# Reading the interface between a nanobody and an ArsR-type protein

The starting design is a 115-residue nanobody that sits against a mostly helical surface of its target, a bacterial HTH arsR-type domain-containing protein. All structures and binding outcomes here come from computation, and nothing has been measured.

Target sequence: MPRQPQSPEPDEIELGAVLSALADPHRRRVVRALVHDVDASERSCTSFGLDLSKSTRSHHFKVLREAGLVRQVDRGNRSGVTLRRQDLDARFPGLLALIGDEDGD

Starting nanobody: QVQLQESGGGLVQAGGSLRLSCAVSGIDGIIDNFYWYRQAPGKQRELVAIIYLFGYTLYADSAKGRFTISRDNTKNTVYLQMDNLKPEDTAVYYCNARHDGVSYWGQGTQVTVSS

The predicted pose of the binder on its target:
């Protein structure tokens, strides 16, 4: 039976884990896209334009999930992902704005 | 006792404009983030726009180019200017203010857009 580490509860999200997860540019690209996607409730893990192997992509989403940045939902042969926007806005009020504005354009 | 008072809703013809306001009382200080949500009958509540403390804004695709969120920190008030309104914008609009990790909700204001 596969083990899936639980995502942190909202009050257990730690800044160090969040910053470590965001150090990788692929993970920042995923989170930035989700920040801008205000009305989207769920996106496929393959929809972010990451030119990476399946195993490398799976690792990146595991890191994001375990840091408390995203929620993942198993849809059989694919995973959906959503941003934990309300939790992150509650815990770190300006963080998502910073990520969303990173590139300027 | 924190209170959020929405105003500015009503009935408007398609193509028209409305400005919603939401004033927060009972908090000493500047609100961290403001959100506008809406809920149409039979649908889930959806996020429409966000404004952060220093003015960064985000919009749902359905609102981009037509709605503008703004805030006046001297009055702890958030606004939603809604232009070129469409019948599908008909909903109850809710103000949400987040401060020091706590979320506060208004009672909602009805917006009805007739064709």
């Amino acid at each position: 039976m596969p083990r899936q580490p639980q995502s942190p509860e909202p009050d257990e999200i730690e800044l160090g884990a969040v910053l470590s997860a965001l150090a990788d540019p692929h993970r920042r690209r995923v989170v930035r896209a989700l920040v801008h996607d205000v009305d989207a409730s769920e996106r496929s893990c393959t929809s972010f334009g990451l030119d990476l192997s399946k195993s490398t992509r799976s690792h990146h989403f595991k890191v994001l999930r375990e840091a408390g940045l995203v929620r993942q939902v198993d849809r059989g042969n694919r995973s959906g992902v959503t941003l934990r926007r309300q939790d992150l806005d509650a815990r770190f009020p300006g963080l998502l704005a910073l990520i969303g504005d990173e590139d300027g354009d | 006792q924190v209170q959020l008072q929405e105003s500015g809703g009503g009935l408007v013809q398609a193509g028209g404009s409305l400005r919603l306001s939401c004033a927060v009382s009972g908090i000493d200080g500047i609100i961290d983030n403001f959100y506008w949500y809406r809920q149409a009958p039979g649908k889930q509540r959806e996020l429409v726009a966000i404004i952060y403390l220093f003015g960064y804004t985000l919009y749902a695709d359905s609102a981009k180019g037509r709605f503008t969120i703004s805030r006046d920190n001297t009055k702890n008030t958030v606004y939603l200017q809604m232009d070129n309104l469409k019948p599908e914008d008909t909903a109850v609009y809710y103000c949400n203010a987040r401060h020091d990790g706590v979320s506060y909700w208004g009672q909602g204001t009805q917006v009805t857009v007739s064709s």

Residues are numbered sequentially along each chain, without an antibody numbering scheme.

The nanobody uses its CDRs and part of its framework. Around the target's Q86 and D89 the contacts are largely polar: binder Y37 and R98 hydrogen-bond to Q86, while Y35 and Y52 do so to D89. Nearby, binder I50 rests on target R85, and D32 on target P93. Binder Y56 lies along the helix carrying target A97, G100 and D101.

Elsewhere, binder L58 covers target V35 and H36, and L47 meets target V38. Binder D61 forms a backbone hydrogen bond with target D39, although this brings their negative charges close together.

Each round mutates the best design so far, called the template, and is compared with it.

## CDR2 and the target helices

Round 1 makes N33V/Y56K, and predicted binding is sharply reduced. In the template, binder N33 only grazes target D89 and P93, while Y56 lies over target A97, G100 and D101 and hydrogen-bonds to the G100 backbone. The variant has no reliable pose, so its new contacts cannot be read. Lysine might seem a natural partner for D101, but a flexible, charged chain may be a poor cover for alanine and glycine. This round alone cannot separate the two mutations.

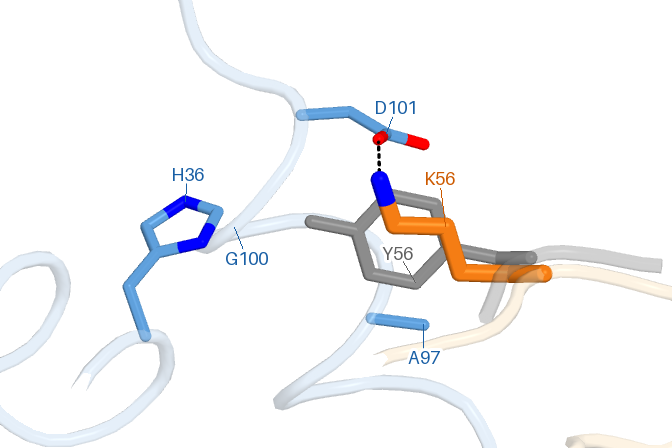
Y56K beside target H36, A97, G100 and D101, with the old side chain in gray, the new one in orange and target residues in blue. Each close-up shows one of several predicted models, with close polar atoms joined by dashes; the description keeps to bonds found in a majority of the models.

Round 2 combines D32S/I50Y/Y52E/R98G, and predicted binding is again greatly reduced. All four original residues touch the target, and the variant cannot be placed with confidence. Y52E puts an acid where tyrosine hydrogen-bonds to target D89, which plausibly causes repulsion. R98G also removes the side chain that reaches target Q86, D89 and A90, so there is more than one suspect.

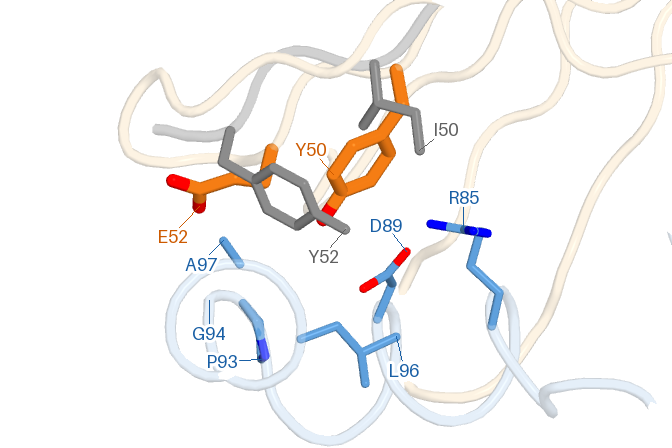
Y52E and I50Y with target R85, D89, P93, G94, L96 and A97.

With F54G/H99Y in round 3, predicted binding is heavily reduced. Neither binder position has a steady target contact in the template, and the variant yields no dependable pose, so the contacts offer no explanation. One possibility is that glycine makes CDR2 too flexible.

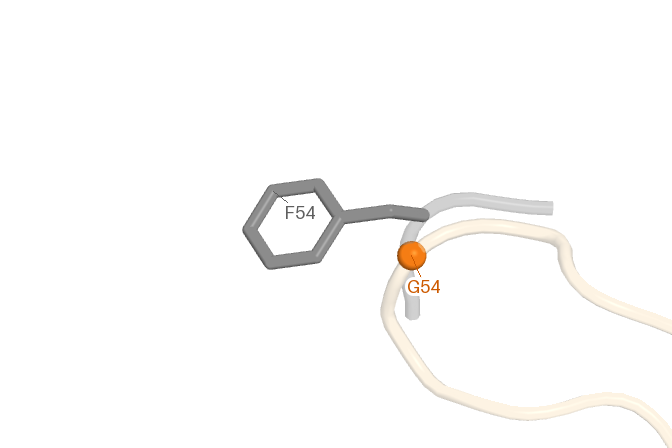
F54G, with no target residue near enough to be drawn.

Round 4 tests L58A alone, which leaves predicted binding much reduced. The binder's leucine lies against target V35 and H36, and with alanine the pose becomes uncertain. A methyl group probably cannot reach far enough to bury the same surface.

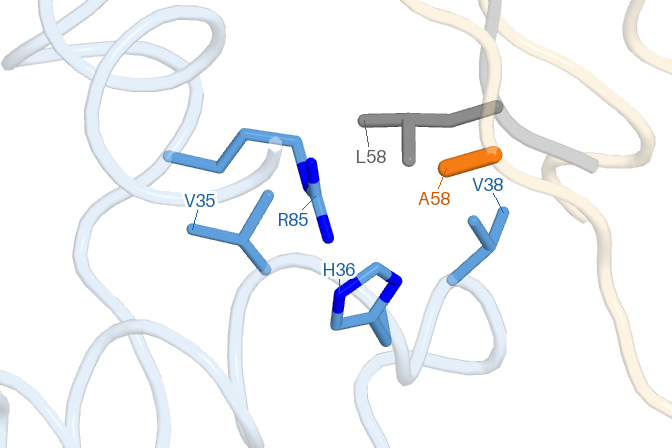
L58A with target V35, H36, V38 and R85.

Round 5 reworks CDR2 with Y52H/Y56W/L58I/Y59F, and predicted binding is reduced by a wide margin. No trustworthy pose emerges. The substitutions look conservative, but histidine shortens the reach toward target D89, tryptophan adds bulk near target G100, and isoleucine moves the branch point beside target V35 and H36. Binder Y59 makes only glancing contact to begin with. Several modest shape changes may add up.

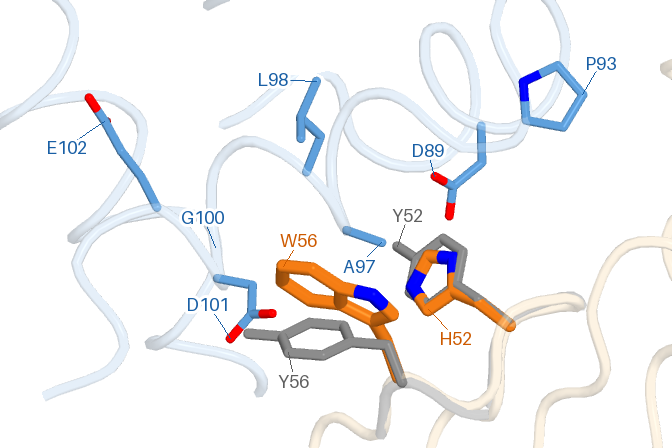
Y56W and Y52H, with the variant laid onto the earlier design's pose, near target D89, P93, A97, L98, G100, D101 and E102.

## CDR1 and the area around target D89

The single mutation in round 6 is Y35A, and predicted binding is strongly reduced. Binder Y35 hydrogen-bonds to target D89, whereas the alanine variant has no well-defined pose. The likely cost is losing both the hydroxyl and the ring that holds it out toward the aspartate.

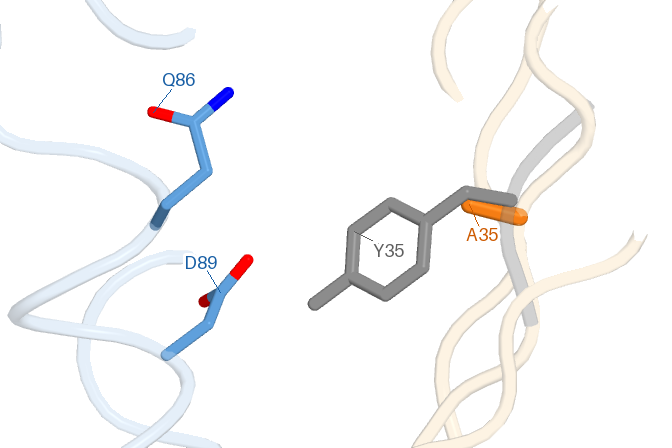
Y35A with target Q86 and D89.

In round 7, N33D gives reduced predicted binding. The binder's asparagine sits at the fringe of target D89 and P93, and the variant's placement is uncertain. Aspartate is almost the same size, so charge is the likely cause: even a marginal position can matter if it brings an acid close to D89.

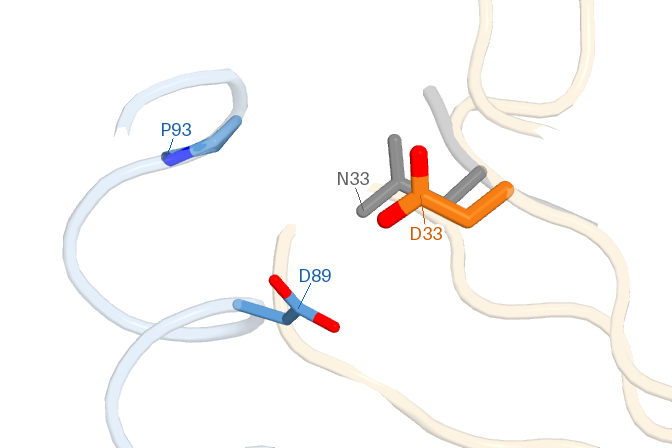
N33D with target D89 and P93.

Round 8 pairs Y35V/R98F, and predicted binding is reduced. The template's Y35 hydrogen-bonds to target D89 and its R98 to target Q86. Neither replacement side chain can do that, and the complex is not modelled with confidence. Hydrophobic groups appear ill-suited to this polar patch, though each mutation's share is unknown.

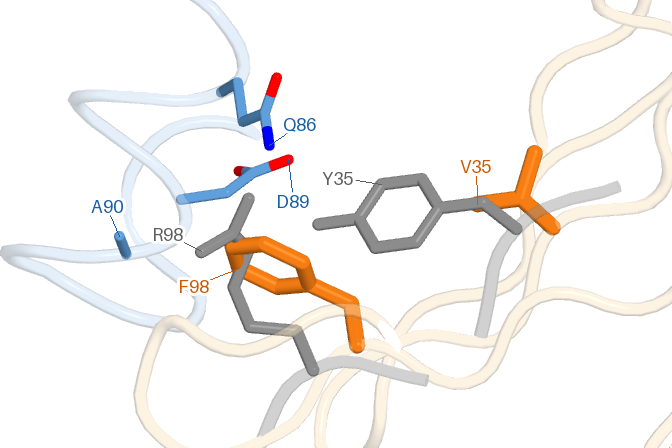
R98F and Y35V with target Q86, D89 and A90.

## Along target A97 and G100

Round 9 introduces F54N, and predicted binding is improved. The binder's phenylalanine has no steady contact, and asparagine just brushes target A97, which hardly explains the gain. Asparagine may suit the CDR2 turn while removing an exposed hydrophobic ring. Simply losing the ring may not be enough, given the glycine variant in round 3, although that also carried H99Y. F54N joins the template.

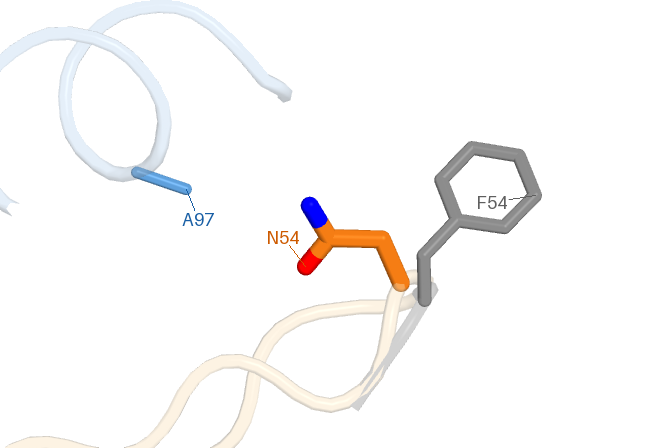
F54N next to target A97.

For N33T/Y52R/Y59R/G101N in round 10, predicted binding is severely reduced. Binder Y52 hydrogen-bonds to target D89 and lies against D89 and A97, while the other three positions are peripheral. Arginine could in principle pair with D89, but the variant finds no convincing pose. Losing the ring's fit is a reasonable guess, with the other mutations also in play.

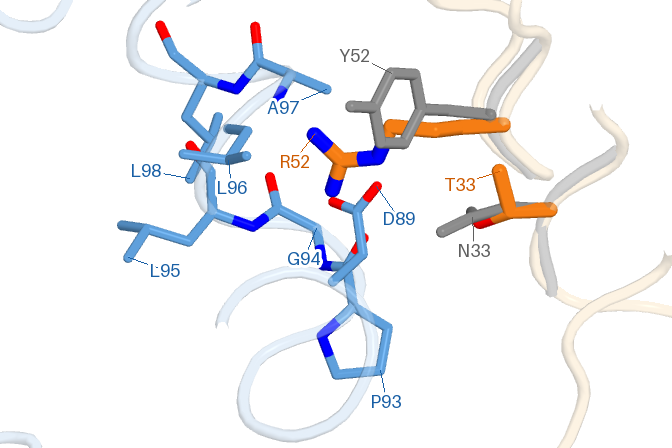
Y52R and N33T, with the variant laid onto the earlier design's pose, near target D89 and P93 through L98.

Round 11 makes N33V/Y56L, and predicted binding is greatly improved. Binder V33 skims target D89 just as asparagine does. In this template, Y56 hydrogen-bonds to target H36 as well as the G100 backbone. Leucine gives up those bonds and the D101 contact but stays against A97 and G100, and binder Y52 gains a hydrogen bond to target R85.

A compact hydrophobic side chain may fit this alanine and glycine surface better and let its neighbors settle. Round 1 also contains N33V, which points to leucine versus lysine as an important difference, but that variant lacks F54N and neither round isolates a mutation. Both N33V and Y56L are carried forward.

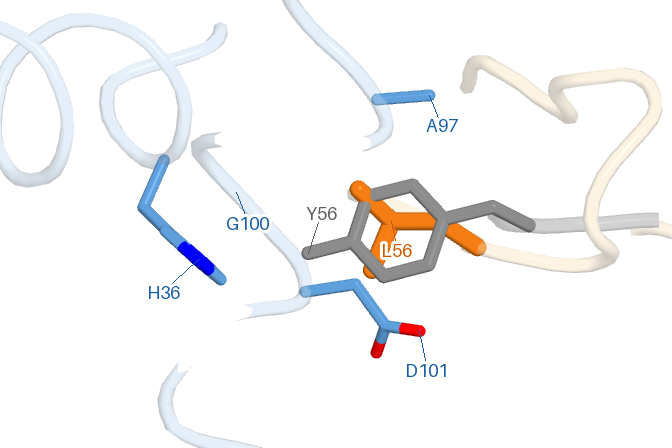
Y56L with target H36, A97, G100 and D101.

## CDR3 and the rim of the interface

Round 12 tries H99Y by itself, and predicted binding is essentially unchanged. Neither residue makes a lasting contact with the target, and the template keeps histidine. This tolerance casts suspicion on F54G in round 3, though the background has changed since then.

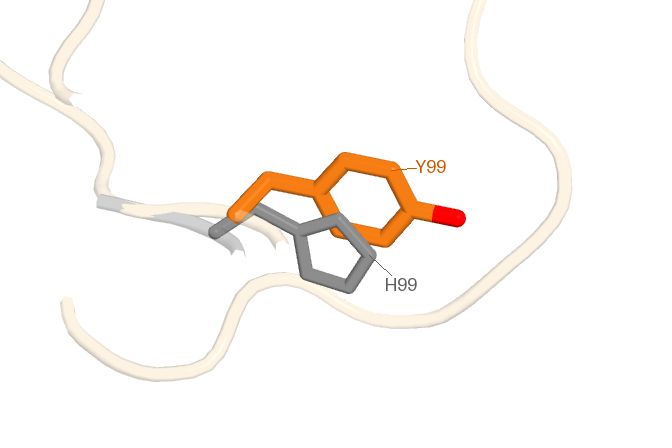
H99Y, with no target residue close enough to be drawn.

After V102R in round 13, predicted binding is about unchanged. Neither the binder's valine nor the arginine steadily engages the target, so the added charge seems to have no partner. The template stays as it is.

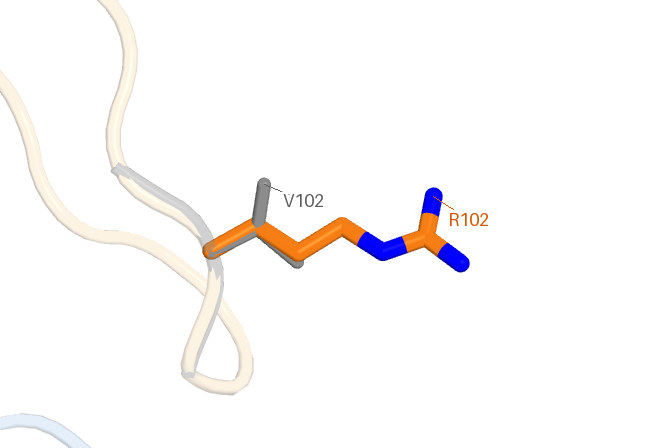
V102R, with no target residue within drawing range.

Round 14 brings together Y59F/D100N/V102R/S103E, and predicted binding is improved. Binder F59 grazes target V38 as tyrosine does, binder N100 and R102 make no steady contact, and E103 lightly touches target Q86. Binder Y35 also gains a hydrogen bond to Q86.

That bond may account for some of the benefit, but it cannot be traced to one mutation. V102R alone has little effect in round 13, so the others, or the combination, probably matter. All four enter the template.

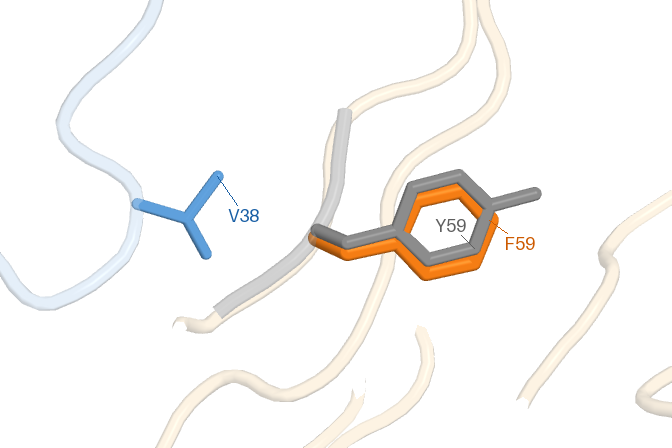
Y59F beside target V38.

## Target Q86 and the flanking contacts

Round 15 makes Y35T, and predicted binding is markedly reduced. Binder Y35 now hydrogen-bonds to both target Q86 and D89 and rests against Q86, whereas threonine has no steady contact. A new contact between binder L58 and target V38 does not compensate. Threonine has a hydroxyl too, so this result, alongside the alanine and valine variants, suggests that tyrosine's reach is needed.

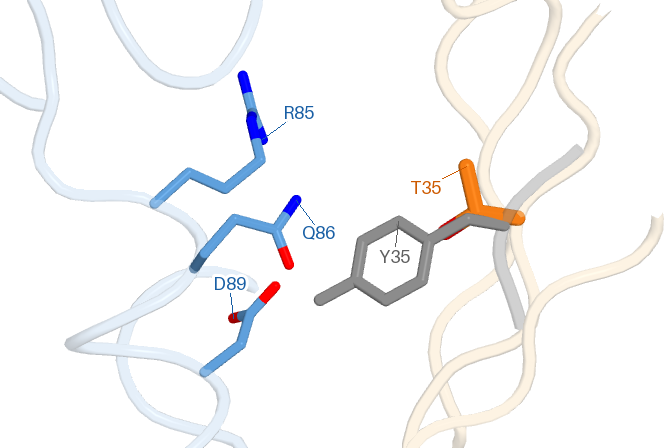
Y35T with target R85, Q86 and D89.

With D32L/I50V/L58Y/F59Y in round 16, predicted binding is drastically reduced. The template's contacts at these positions are with target P93, R85, V35, H36 and, faintly, V38, but the variant has no credible pose to compare. Valine may be too short to reach R85, or tyrosine too large for the space leucine fills. Neither idea is tested separately.

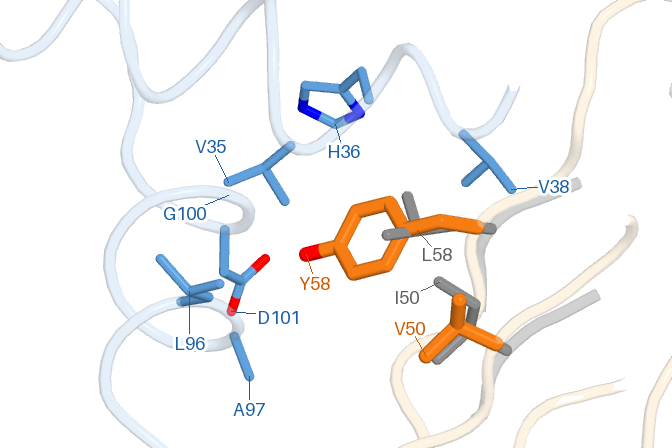
L58Y and I50V with target V35, H36, V38, L96, A97, G100 and D101.

Round 17 uses L58A/F59Y, and predicted binding is reduced. Binder A58 keeps target H36 but loses V35, while Y59 remains peripheral. The interface also shifts: binder I50 picks up target V38, and L56 trades target A97 for H36 and D101. Binder D32 leaves target P93, and Y35 loses its bond to target Q86. Together with round 4, this suggests L58 helps seat the whole nanobody, although F59Y may contribute here.

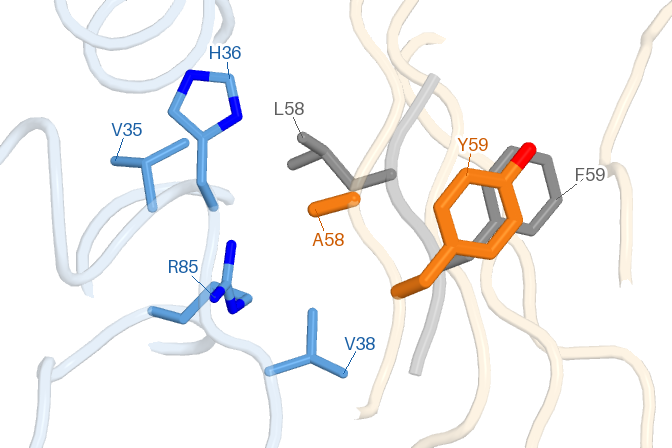
L58A and F59Y with target V35, H36, V38 and R85.

Round 18 changes one residue, L56P, and predicted binding is sharply reduced. Proline still meets target A97 but no longer covers G100, and binder I50 gains contact with target V38. Proline's shorter reach and restricted backbone are both plausible causes, so being nonpolar seems insufficient here.

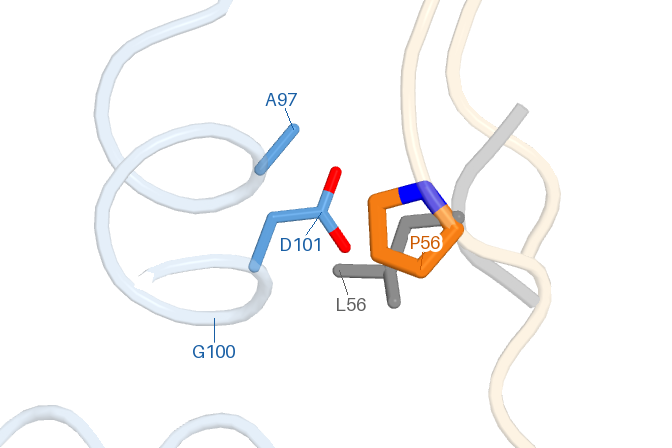
L56P with target A97, G100 and D101.

Round 19 combines D32W/I50Q/F59G/E103H, leaving predicted binding greatly reduced. Tryptophan adds bulk where binder D32 meets target P93, and glutamine makes the contact with target R85 polar. The other mutations alter light contacts with target V38 and Q86. Without a reliable pose, the cause stays unresolved.

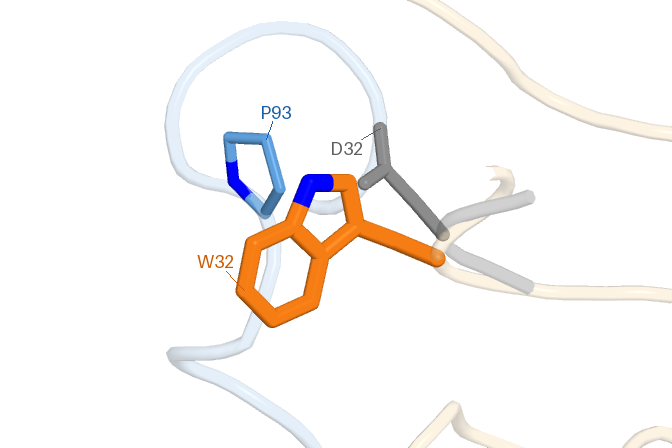
D32W beside target P93, with the variant laid onto the earlier design's pose.

## What this target wants from a binder

The best design is the round 14 template, carrying N33V/F54N/Y56L/Y59F/D100N/V102R/S103E. Its predicted binding is greatly improved over the start, and its interface is modelled with confidence.

Final nanobody: QVQLQESGGGLVQAGGSLRLSCAVSGIDGIIDVFYWYRQAPGKQRELVAIIYLNGLTLFADSAKGRFTISRDNTKNTVYLQMDNLKPEDTAVYYCNARHNGREYWGQGTQVTVSS

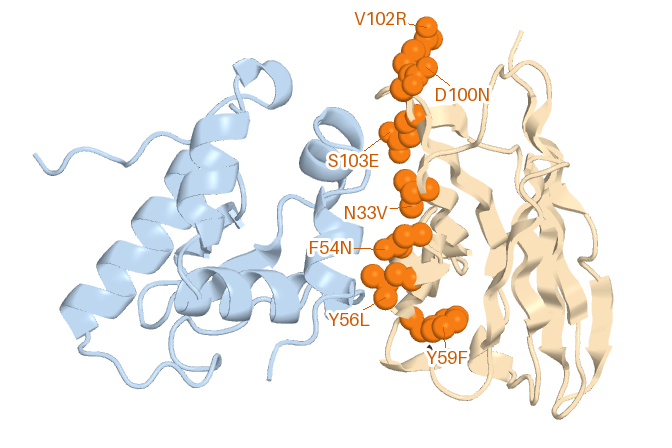
The whole final complex, with the target in pale blue, the binder in pale orange and side chains that differ from the start as orange spheres.

The predictions favor long, hydrogen-bonding side chains around target R85, Q86 and D89. Binder Y35 has the clearest support, since both single replacements are very costly. Binder Y52 and R98 also bond to this patch and look worth keeping, though they are only changed in combinations. Framework Y37, L47 and D61 make contacts but are untested.

Beside that polar center, the predictions favor medium-sized hydrophobic residues: binder L58 on target V35 and H36, and L56 on target A97 and G100. Binder I50 and D32 keep their contacts with target R85 and P93, but their individual value is unknown. Asparagine is preferred over phenylalanine at binder position 54, while positions 99 and 102 tolerate the substitutions tried alone.

The predictions argue against an acid at binder position 33, short side chains at 35 or 58, and proline at 56. With less certainty, they also disfavor lysine at 56, glycine at 54 and charged replacements for Y52.